The site on this WYL domain-containing protein from Actinomycetes poses a problem of mixed chemistry. A largely helical surface exposes aromatic and aliphatic side chains right beside acidic and basic ones, so a binder has to cover the greasy part while leaving the charged groups either paired or in water.

Target sequence: MSCVEPTGDPVHRPEGFDLAESWREIADEVDRRRTPLEIQAICVPHGIGLLRMGLGDRLEVGGSTADGRIEVVIRGYNEHTLAGELAGLIEWLEVTGPPGVRDHLASIGNALVERYG

Starting binder, a minibinder of 70 residues: PSLLNLTRRAMDDLAARVEVNSLDEIEALRILSKAFIRANGPFYSPVEVEDVFEFVDESFDLLKERFAAQ

Predicted complex (target, then binder):
């Protein structure tokens, strides 16, 4: 607002509420506050689209590993909920840490084998 | 996709296409967001639906604060 401009210059930045930018910033902040758990994982390149579809902004894509997979950071509410979300993605994704989500994934795997095996 | 992702995508699209000039108009967007959630909610668990309602309420409370501060 308090911009000093030369006399006679036109204003190309009219005052107004930028709804799109404000909404995006706020929604990102609220989403982050509500998903405090962070875990690390490695994803095959062709799985990134599937992860983005399910996780949205909770997915942060990093660099490649030596074997060509992609490092990612995933946010979630807690270990139990996040493990449930990731169980269907294990074909494309390997959780590397912390161990809590991996332990929950192992429990899900054991339960599935017991029920359906 | 999750109900949250679906709702956020819908709101991103809407926010790019409309302008608001009052707190009442911001409240109208909150109402639209909740109507969207209700329309899609039968395909999701009640817990997930309630979580997205809470996300919307927190987000719109902050949006109103930002609008009022301008």
């Amino acid at each position: 607002m308090s911009c000093v401009e030369p006399t006679g210059d036109p204003v190309h930045r009219p005052e107004g509420f930028d709804l799109a930018e404000s909404w995006r910033e706020i929604a990102d902040e609220v989403d982050r506050r509500r998903t405090p758990l962070e875990i690390q994982a490695i994803c095959v390149p062709h799985g990134i689209g599937l992860l983005r579809m399910g996780l949205g902004d909770r997915l942060e894509v990093g660099g490649s590993t030596a074997d060509g997979r992609i490092e990612v950071v995933i946010r979630g509410y807690n270990e139990h909920t996040l493990a449930g979300e990731l169980a269907g993605l294990i074909e494309w994704l390997e959780v590397t840490g912390p161990p809590g989500v991996r332990d929950h994934l192992a429990s899900i795997g054991n339960a599935l084998v017991e029920r359906y095996g | 996709p999750s109900l949250l992702n679906l709702t956020r995508r819908a709101m991103d699209d809407l926010a790019a296409r409309v302008e608001v000039n009052s707190l009442d108009e911001i409240e109208a967007l909150r109402i639209l967001s909740k109507a969207f959630i209700r329309a899609n909610g039968p395909f999701y668990s009640p817990v997930e639906v309630e979580d997205v309602f809470e996300f919307v309420d927190e987000s719109f409370d902050l949006l109103k604060e930002r609008f009022a501060a301008q």

Every statement about binding here rests on a predicted score for the interface, so structures and outcomes alike are computed and not measured.

In the starting model, the binder's first and third helices make most of the contacts. Its Met11, Phe55, Ser59, Phe60 and Leu63 surround target Trp23, and its Asp12 hydrogen-bonds to that ring. Binder Arg8 faces target Asp28, Asp31 and Asp57, while binder Asp51, Glu54 and Glu58 gather around target Arg34. Each variant is compared with the reference, meaning the best design so far, and mutations always refer to the binder.

With Pro1→Tyr, predicted binding is essentially unchanged. The proline only grazes target Met53, whereas the tyrosine lies against it. Aromatic rings make good partners for methionine, but a contact at the very end of a chain may be too loosely held to count. Pro1 stays.

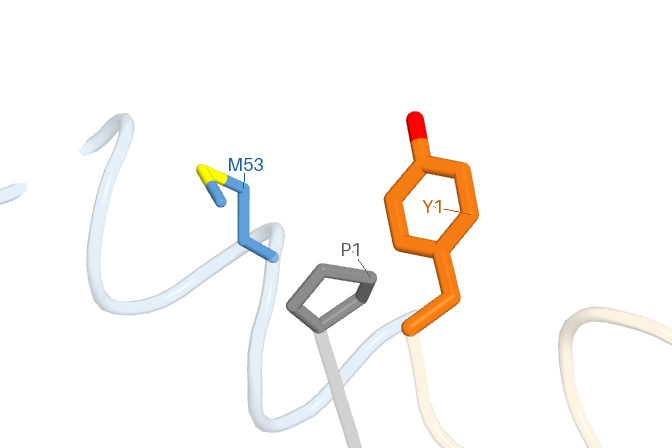
Pro1→Tyr beside target Met53, with the old side chain in gray, the new one in orange and the target's residues in blue. Each close-up shows one of several predicted models, with close polar atoms joined by dashes; the discussion ignores those that don't recur across predictions.

Arg66→Val comes out level with the reference by the score. Valine keeps the arginine's contacts with target Phe17 and Ile26 but gives up the salt bridge to target Glu25. That ion pair therefore seems dispensable, although the mutation earns nothing and is left behind.

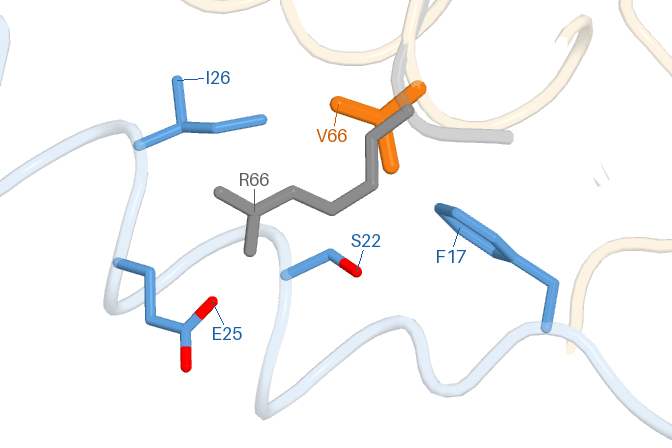
Arg66→Val with target Phe17, Ser22, Glu25 and Ile26.

The Glu58→Gln variant is about as likely to bind as the reference, by the model. Glutamate touches target Val30 and pairs with target Arg33 and Arg34. Glutamine, similar in shape but neutral, still touches Val30 and hydrogen-bonds to Arg34, which apparently serves as well. The reference keeps its glutamate.

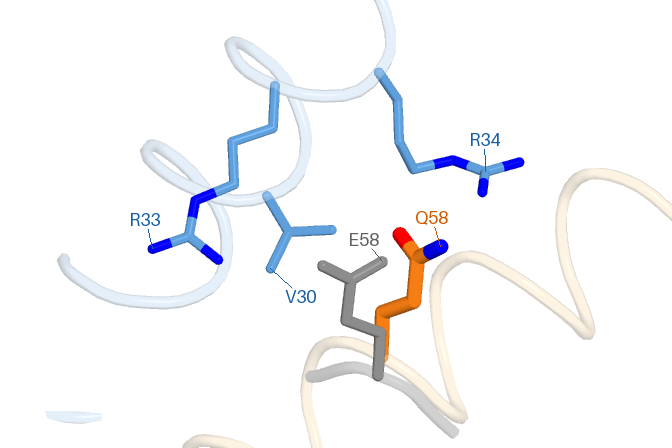
Glu58→Gln with target Val30, Arg33 and Arg34.

Asp51→Arg makes predicted binding stronger. The aspartate is tied to target Arg34 by a salt bridge and a hydrogen bond involving the backbone. Arginine gives these up and reaches a different patch, resting against target Tyr77 and hydrogen-bonding to target Thr81. The likely benefit is a wider footprint at little cost, since binder Glu54 and Glu58 remain to pair with Arg34. This variant becomes the reference.

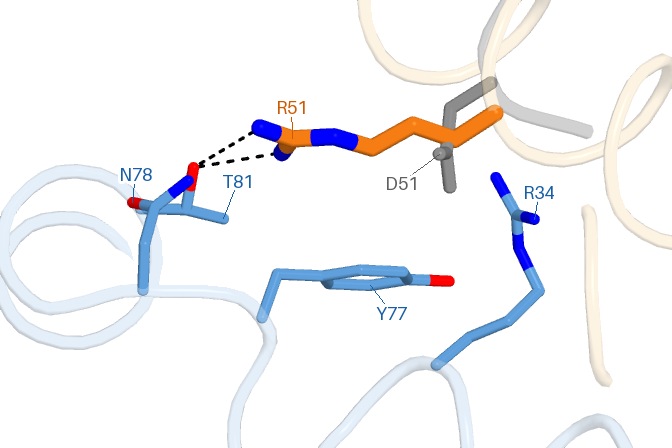
Asp51→Arg with target Arg34, Tyr77, Asn78 and Thr81.

For Arg8→Glu, the modelled interface neither improves nor deteriorates appreciably. In the current reference, the arginine lies against target Ala27 and Asp28 and forms salt bridges with Asp28 and Asp31. Glutamate loses all of that and brings a like charge close to Asp31, which would ordinarily be costly. A new salt bridge between binder Asp12 and target Arg24 may compensate, but the contacts do not fully explain the tolerance. Arg8 is retained for the next comparison.

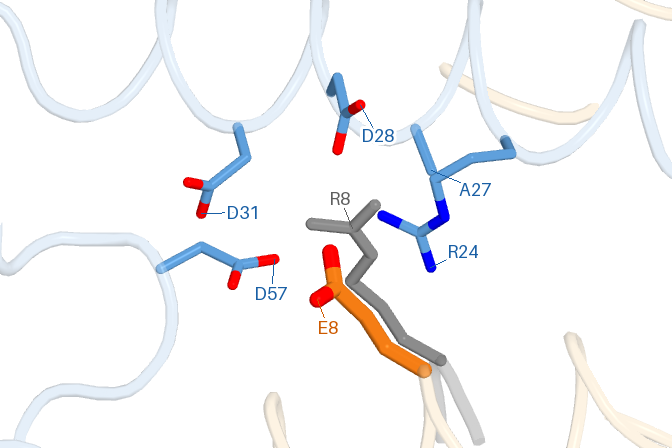
Arg8→Glu with target Arg24, Ala27, Asp28, Asp31 and Asp57.

Ser59→Phe is inferior by the score and is dropped. Serine touches only target Trp23, while phenylalanine also reaches target Ile26 and Ala27, and the surrounding contacts rearrange. Binder Ala15 and Leu29 gain contact with Trp23, and binder Glu54 settles against target Arg34. However, Ala15 leaves target Leu19 and Ala20, and binder Val20 leaves target Phe17. The ring probably crowds an already filled space and shifts the binder on the hydrophobic patch.

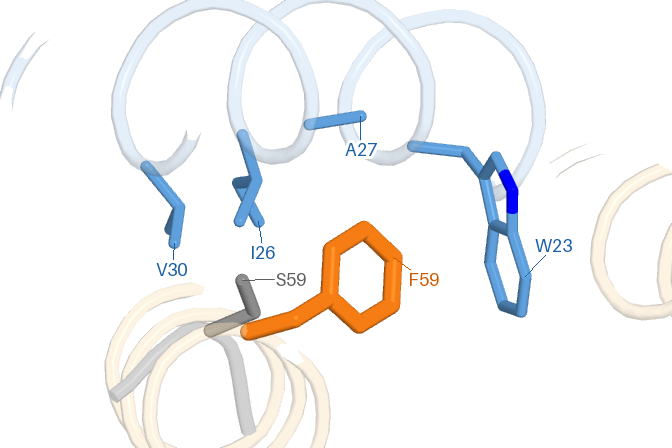
Ser59→Phe with target Trp23, Ile26, Ala27 and Val30.

The modelled interface deteriorates with Arg51→His. Histidine still meets target Tyr77, but it neither touches nor hydrogen-bonds to target Thr81. This suggests that contact with the tyrosine alone does not reproduce what the longer arginine offers, and Arg51 stays.

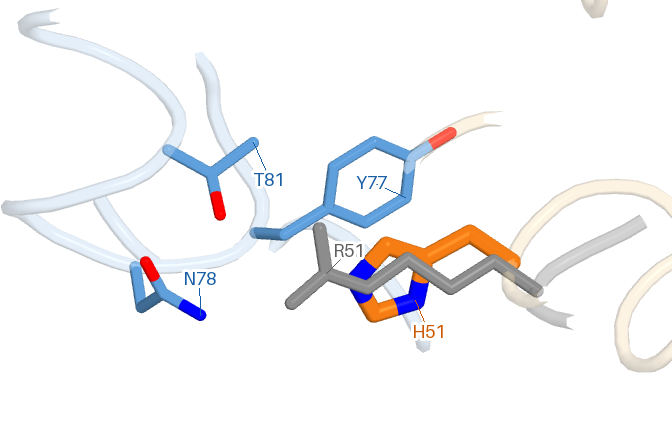
Arg51→His with target Tyr77, Asn78 and Thr81.

Val18→Asn leaves predicted binding about where it is. Both side chains, in a binder loop, barely brush target Leu19, and the added contact between binder Ala15 and target Trp23 brings no evident gain. Such a peripheral position can apparently be polar or nonpolar. The valine is kept.

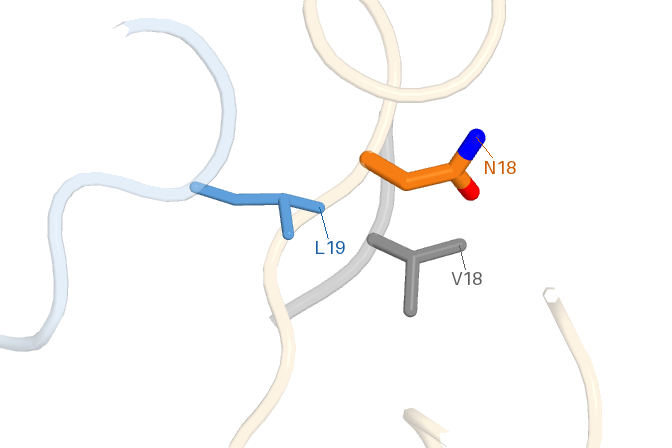
Val18→Asn beside target Leu19.

Arg8→Lys gives a design that is more likely to bind, by the model. Lysine gives up the arginine's close packing against target Ala27 and Asp28, but keeps the salt bridges to Asp28 and Asp31 and adds one to target Asp57, a pairing also seen in the starting model. Its compact charged tip may fit among the carboxylates better than a broad guanidinium group. Because glutamate is tolerated here, charge alone cannot be the whole explanation. Lys8 joins Arg51 in the reference.

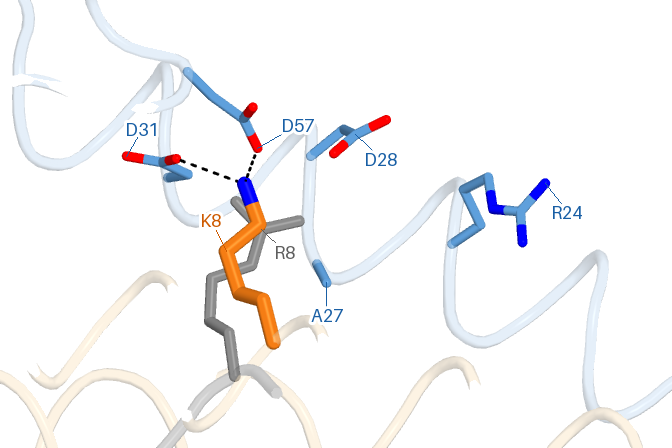
Arg8→Lys with target Arg24, Ala27, Asp28, Asp31 and Asp57.

By the score, Phe67→Trp is on a par with the reference. Either ring sits against target Phe17, so the larger one finds no new partner. Meanwhile binder Val20 loses contact with Phe17 and binder Leu63 with target Trp23, without an evident net penalty. Phe67 remains.

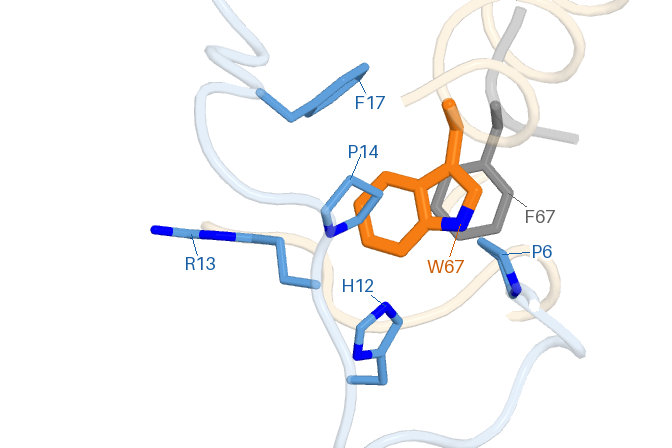
Phe67→Trp with target Pro6, His12, Arg13, Pro14 and Phe17.

With Ser2→Asp, the modelled interface improves. Serine hardly touches target Met53 and Gly54, whereas the new residue forms a backbone-to-backbone hydrogen bond with Met53. Binder Leu4 also comes to rest against target Asp31. Since the new bond does not use the carboxylate, the effect is probably indirect: aspartate often stabilizes the start of a helix, and it may help seat this end of the binder. Asp2 is carried forward with Lys8 and Arg51.

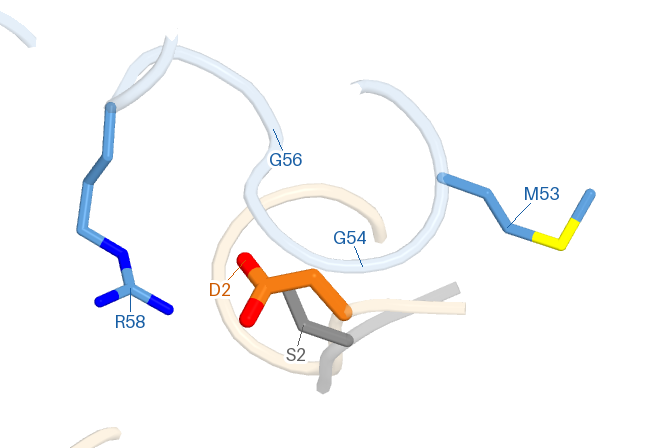
Ser2→Asp with target Met53, Gly54, Gly56 and Arg58.

In this updated background, Glu58→Gln again makes no real difference to predicted binding. Glutamine keeps the contact with target Val30, but this time no hydrogen bond replaces the salt bridges to target Arg33 and Arg34, and binder Leu63 slips away from target Trp23. The charge at position 58 thus looks optional, perhaps because water competes for such ion pairs. The reference is unchanged.

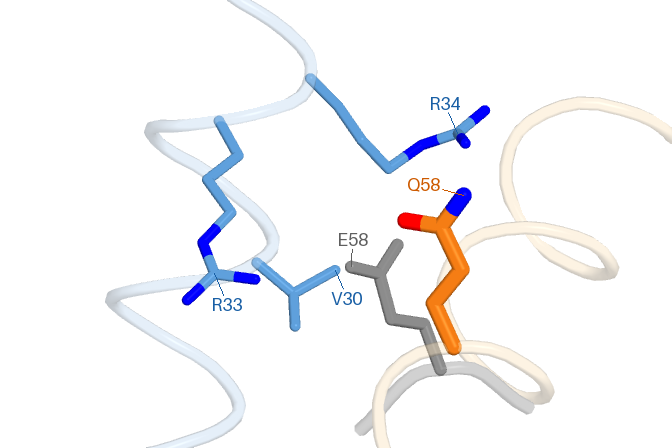
Glu58→Gln in the updated background, with target Val30, Arg33 and Arg34.

Predicted binding is weaker for Arg51→Asn. Asparagine touches target Tyr77 and, like the original aspartate, makes a hydrogen bond with target Arg34 that involves the backbone. Binder Phe55 also gains contact with Arg34. What disappears is the hydrogen bond to target Thr81, presumably beyond the reach of this short side chain, so the arginine is retained.

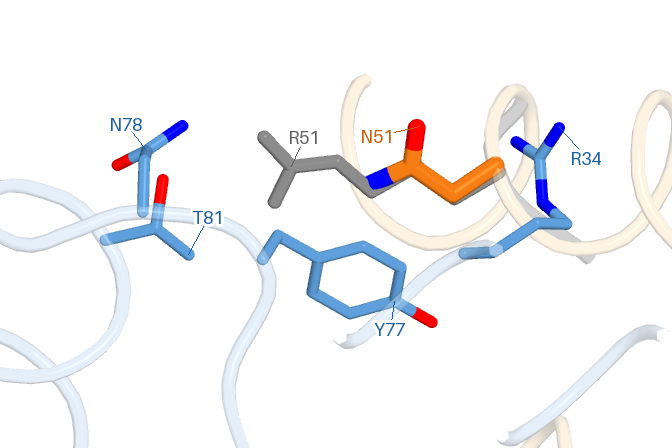
Arg51→Asn with target Arg34, Tyr77, Asn78 and Thr81.

The Lys8→Tyr variant is far less likely to bind, by the model. Tyrosine lies against target Trp23 and Ala27 and hydrogen-bonds to target Asp28, but the salt bridges to Asp28, Asp31 and Asp57 are gone. The binder's N-terminal region also loses its hold, with Asp2, Leu4 and Asn5 parting from target Met53, Asp31 and Gly56, respectively. Given the earlier tolerance of glutamate, displacement by a stiff, bulky ring is a more plausible cause than lost charge alone. Lys8 stays.

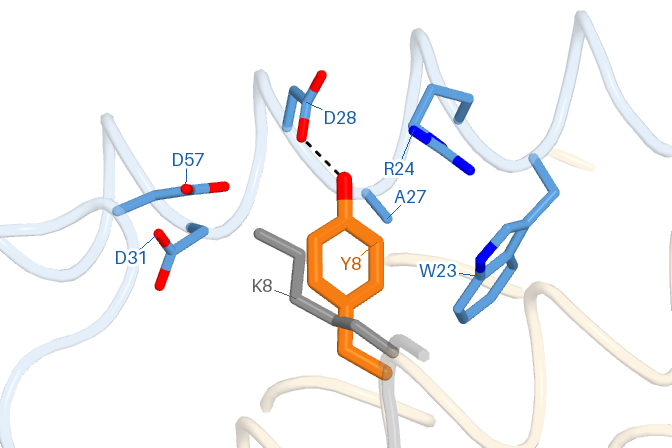
Lys8→Tyr with target Trp23, Arg24, Ala27, Asp28, Asp31 and Asp57.

Leu4→Phe proves inferior by the score. Both side chains rest on target Asp31, but with phenylalanine, binder Lys8 loses its salt bridge to that residue. The backbone bond from binder Asp2 to target Met53 goes too, as does the contact of binder Asn5 with target Gly56, while binder Ala15 gains a contact with target Trp23. Here too an aromatic ring seems to unseat the start of the first helix, and the leucine is kept.

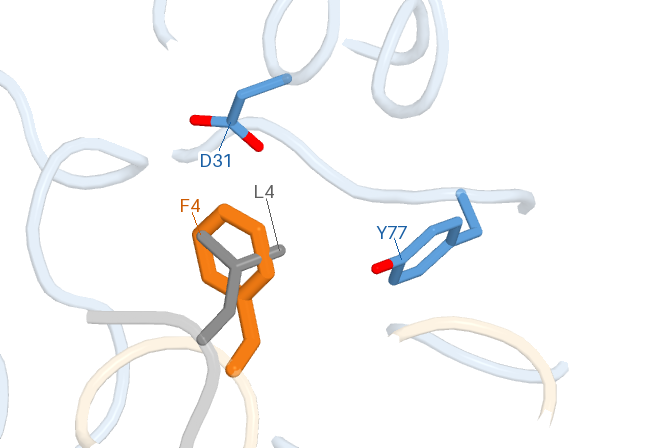
Leu4→Phe with target Asp31 and Tyr77.

Phe60→Met is neither superior nor inferior by the score. Methionine takes over the contact with target Trp23, although binder Leu63 loses its own contact with that ring. A flexible hydrophobic chain appears to do this job as well as an aromatic one, but with no advantage it is not adopted.

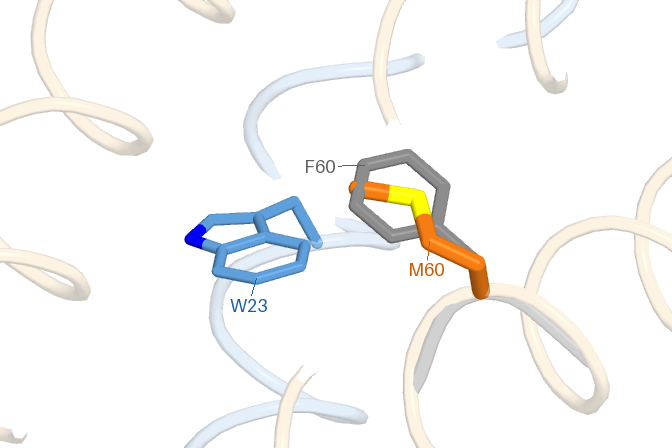
Phe60→Met beside target Trp23.

The modelled interface holds steady with Leu62→Glu. Glutamate preserves the leucine's contact with target Ile26 and adds a salt bridge to target Arg33, but it also approaches the like charge of target Glu29. Attraction and repulsion may roughly cancel. Leu62 stays in place.

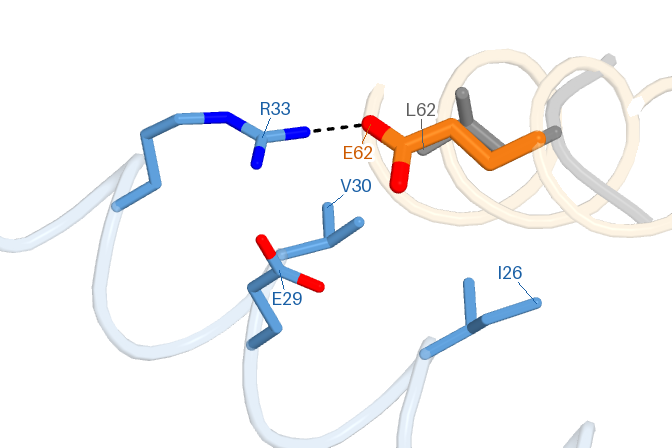
Leu62→Glu with target Ile26, Glu29, Val30 and Arg33.

Arg51→His, now in the presence of Asp2 and Lys8, again gives weaker predicted binding. Histidine contacts target Arg34 as well as Tyr77, yet still lacks the hydrogen bond to target Thr81. Aspartate, asparagine and histidine all miss that bond and all rank below arginine, which supports its importance, though length and positive charge could contribute as well.

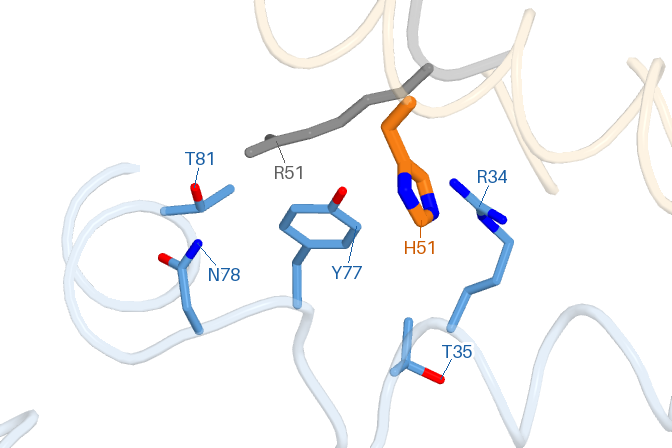
Arg51→His in the updated background, with target Arg34, Thr35, Tyr77, Asn78 and Thr81.

The best design overall carries Ser2→Asp/Arg8→Lys/Asp51→Arg. It is far superior to the starting binder by the score, and its interface is predicted with confidence.

Final sequence: PDLLNLTKRAMDDLAARVEVNSLDEIEALRILSKAFIRANGPFYSPVEVERVFEFVDESFDLLKERFAAQ

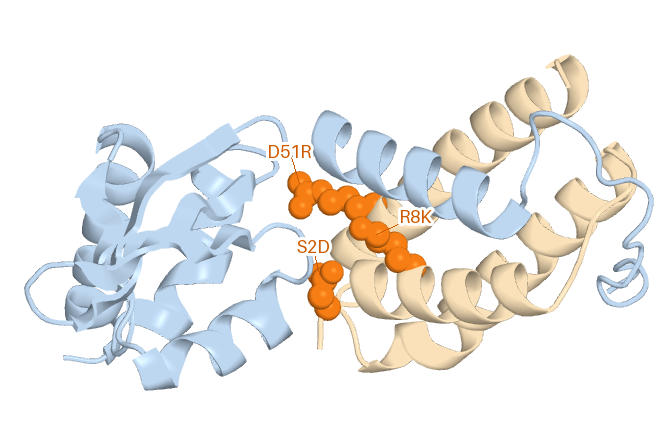
The whole final complex, with the target in pale blue, the binder in pale orange and the side chains that differ from the start as orange spheres.

The predictions favor a binder that covers target Phe17, Leu19, Trp23 and Ile26 with a snug, mostly hydrophobic surface. Binder Met11, Ala15, Val20, Leu29, Phe55, Phe60, Leu63 and Phe67 supply it, with Asp12 hydrogen-bonding to Trp23, although most of these positions are not varied here. Within that surface, small serine is preferred to phenylalanine at position 59, while 60 accepts methionine and 67 accepts tryptophan.

The predicted gains lie around this core. They call for a long, hydrogen-bonding arginine at binder position 51 to reach target Tyr77 and Thr81, a slender lysine at 8 among target Asp28, Asp31 and Asp57, and an aspartate at 2, with its backbone bonded to target Met53. Binder positions 1, 18, 58, 62 and 66 tolerate the replacements tried. The changes to avoid, by the model, are shorter side chains at 51 and aromatic rings at 4, 8 or 59, where the added bulk comes with lost contacts elsewhere in the interface.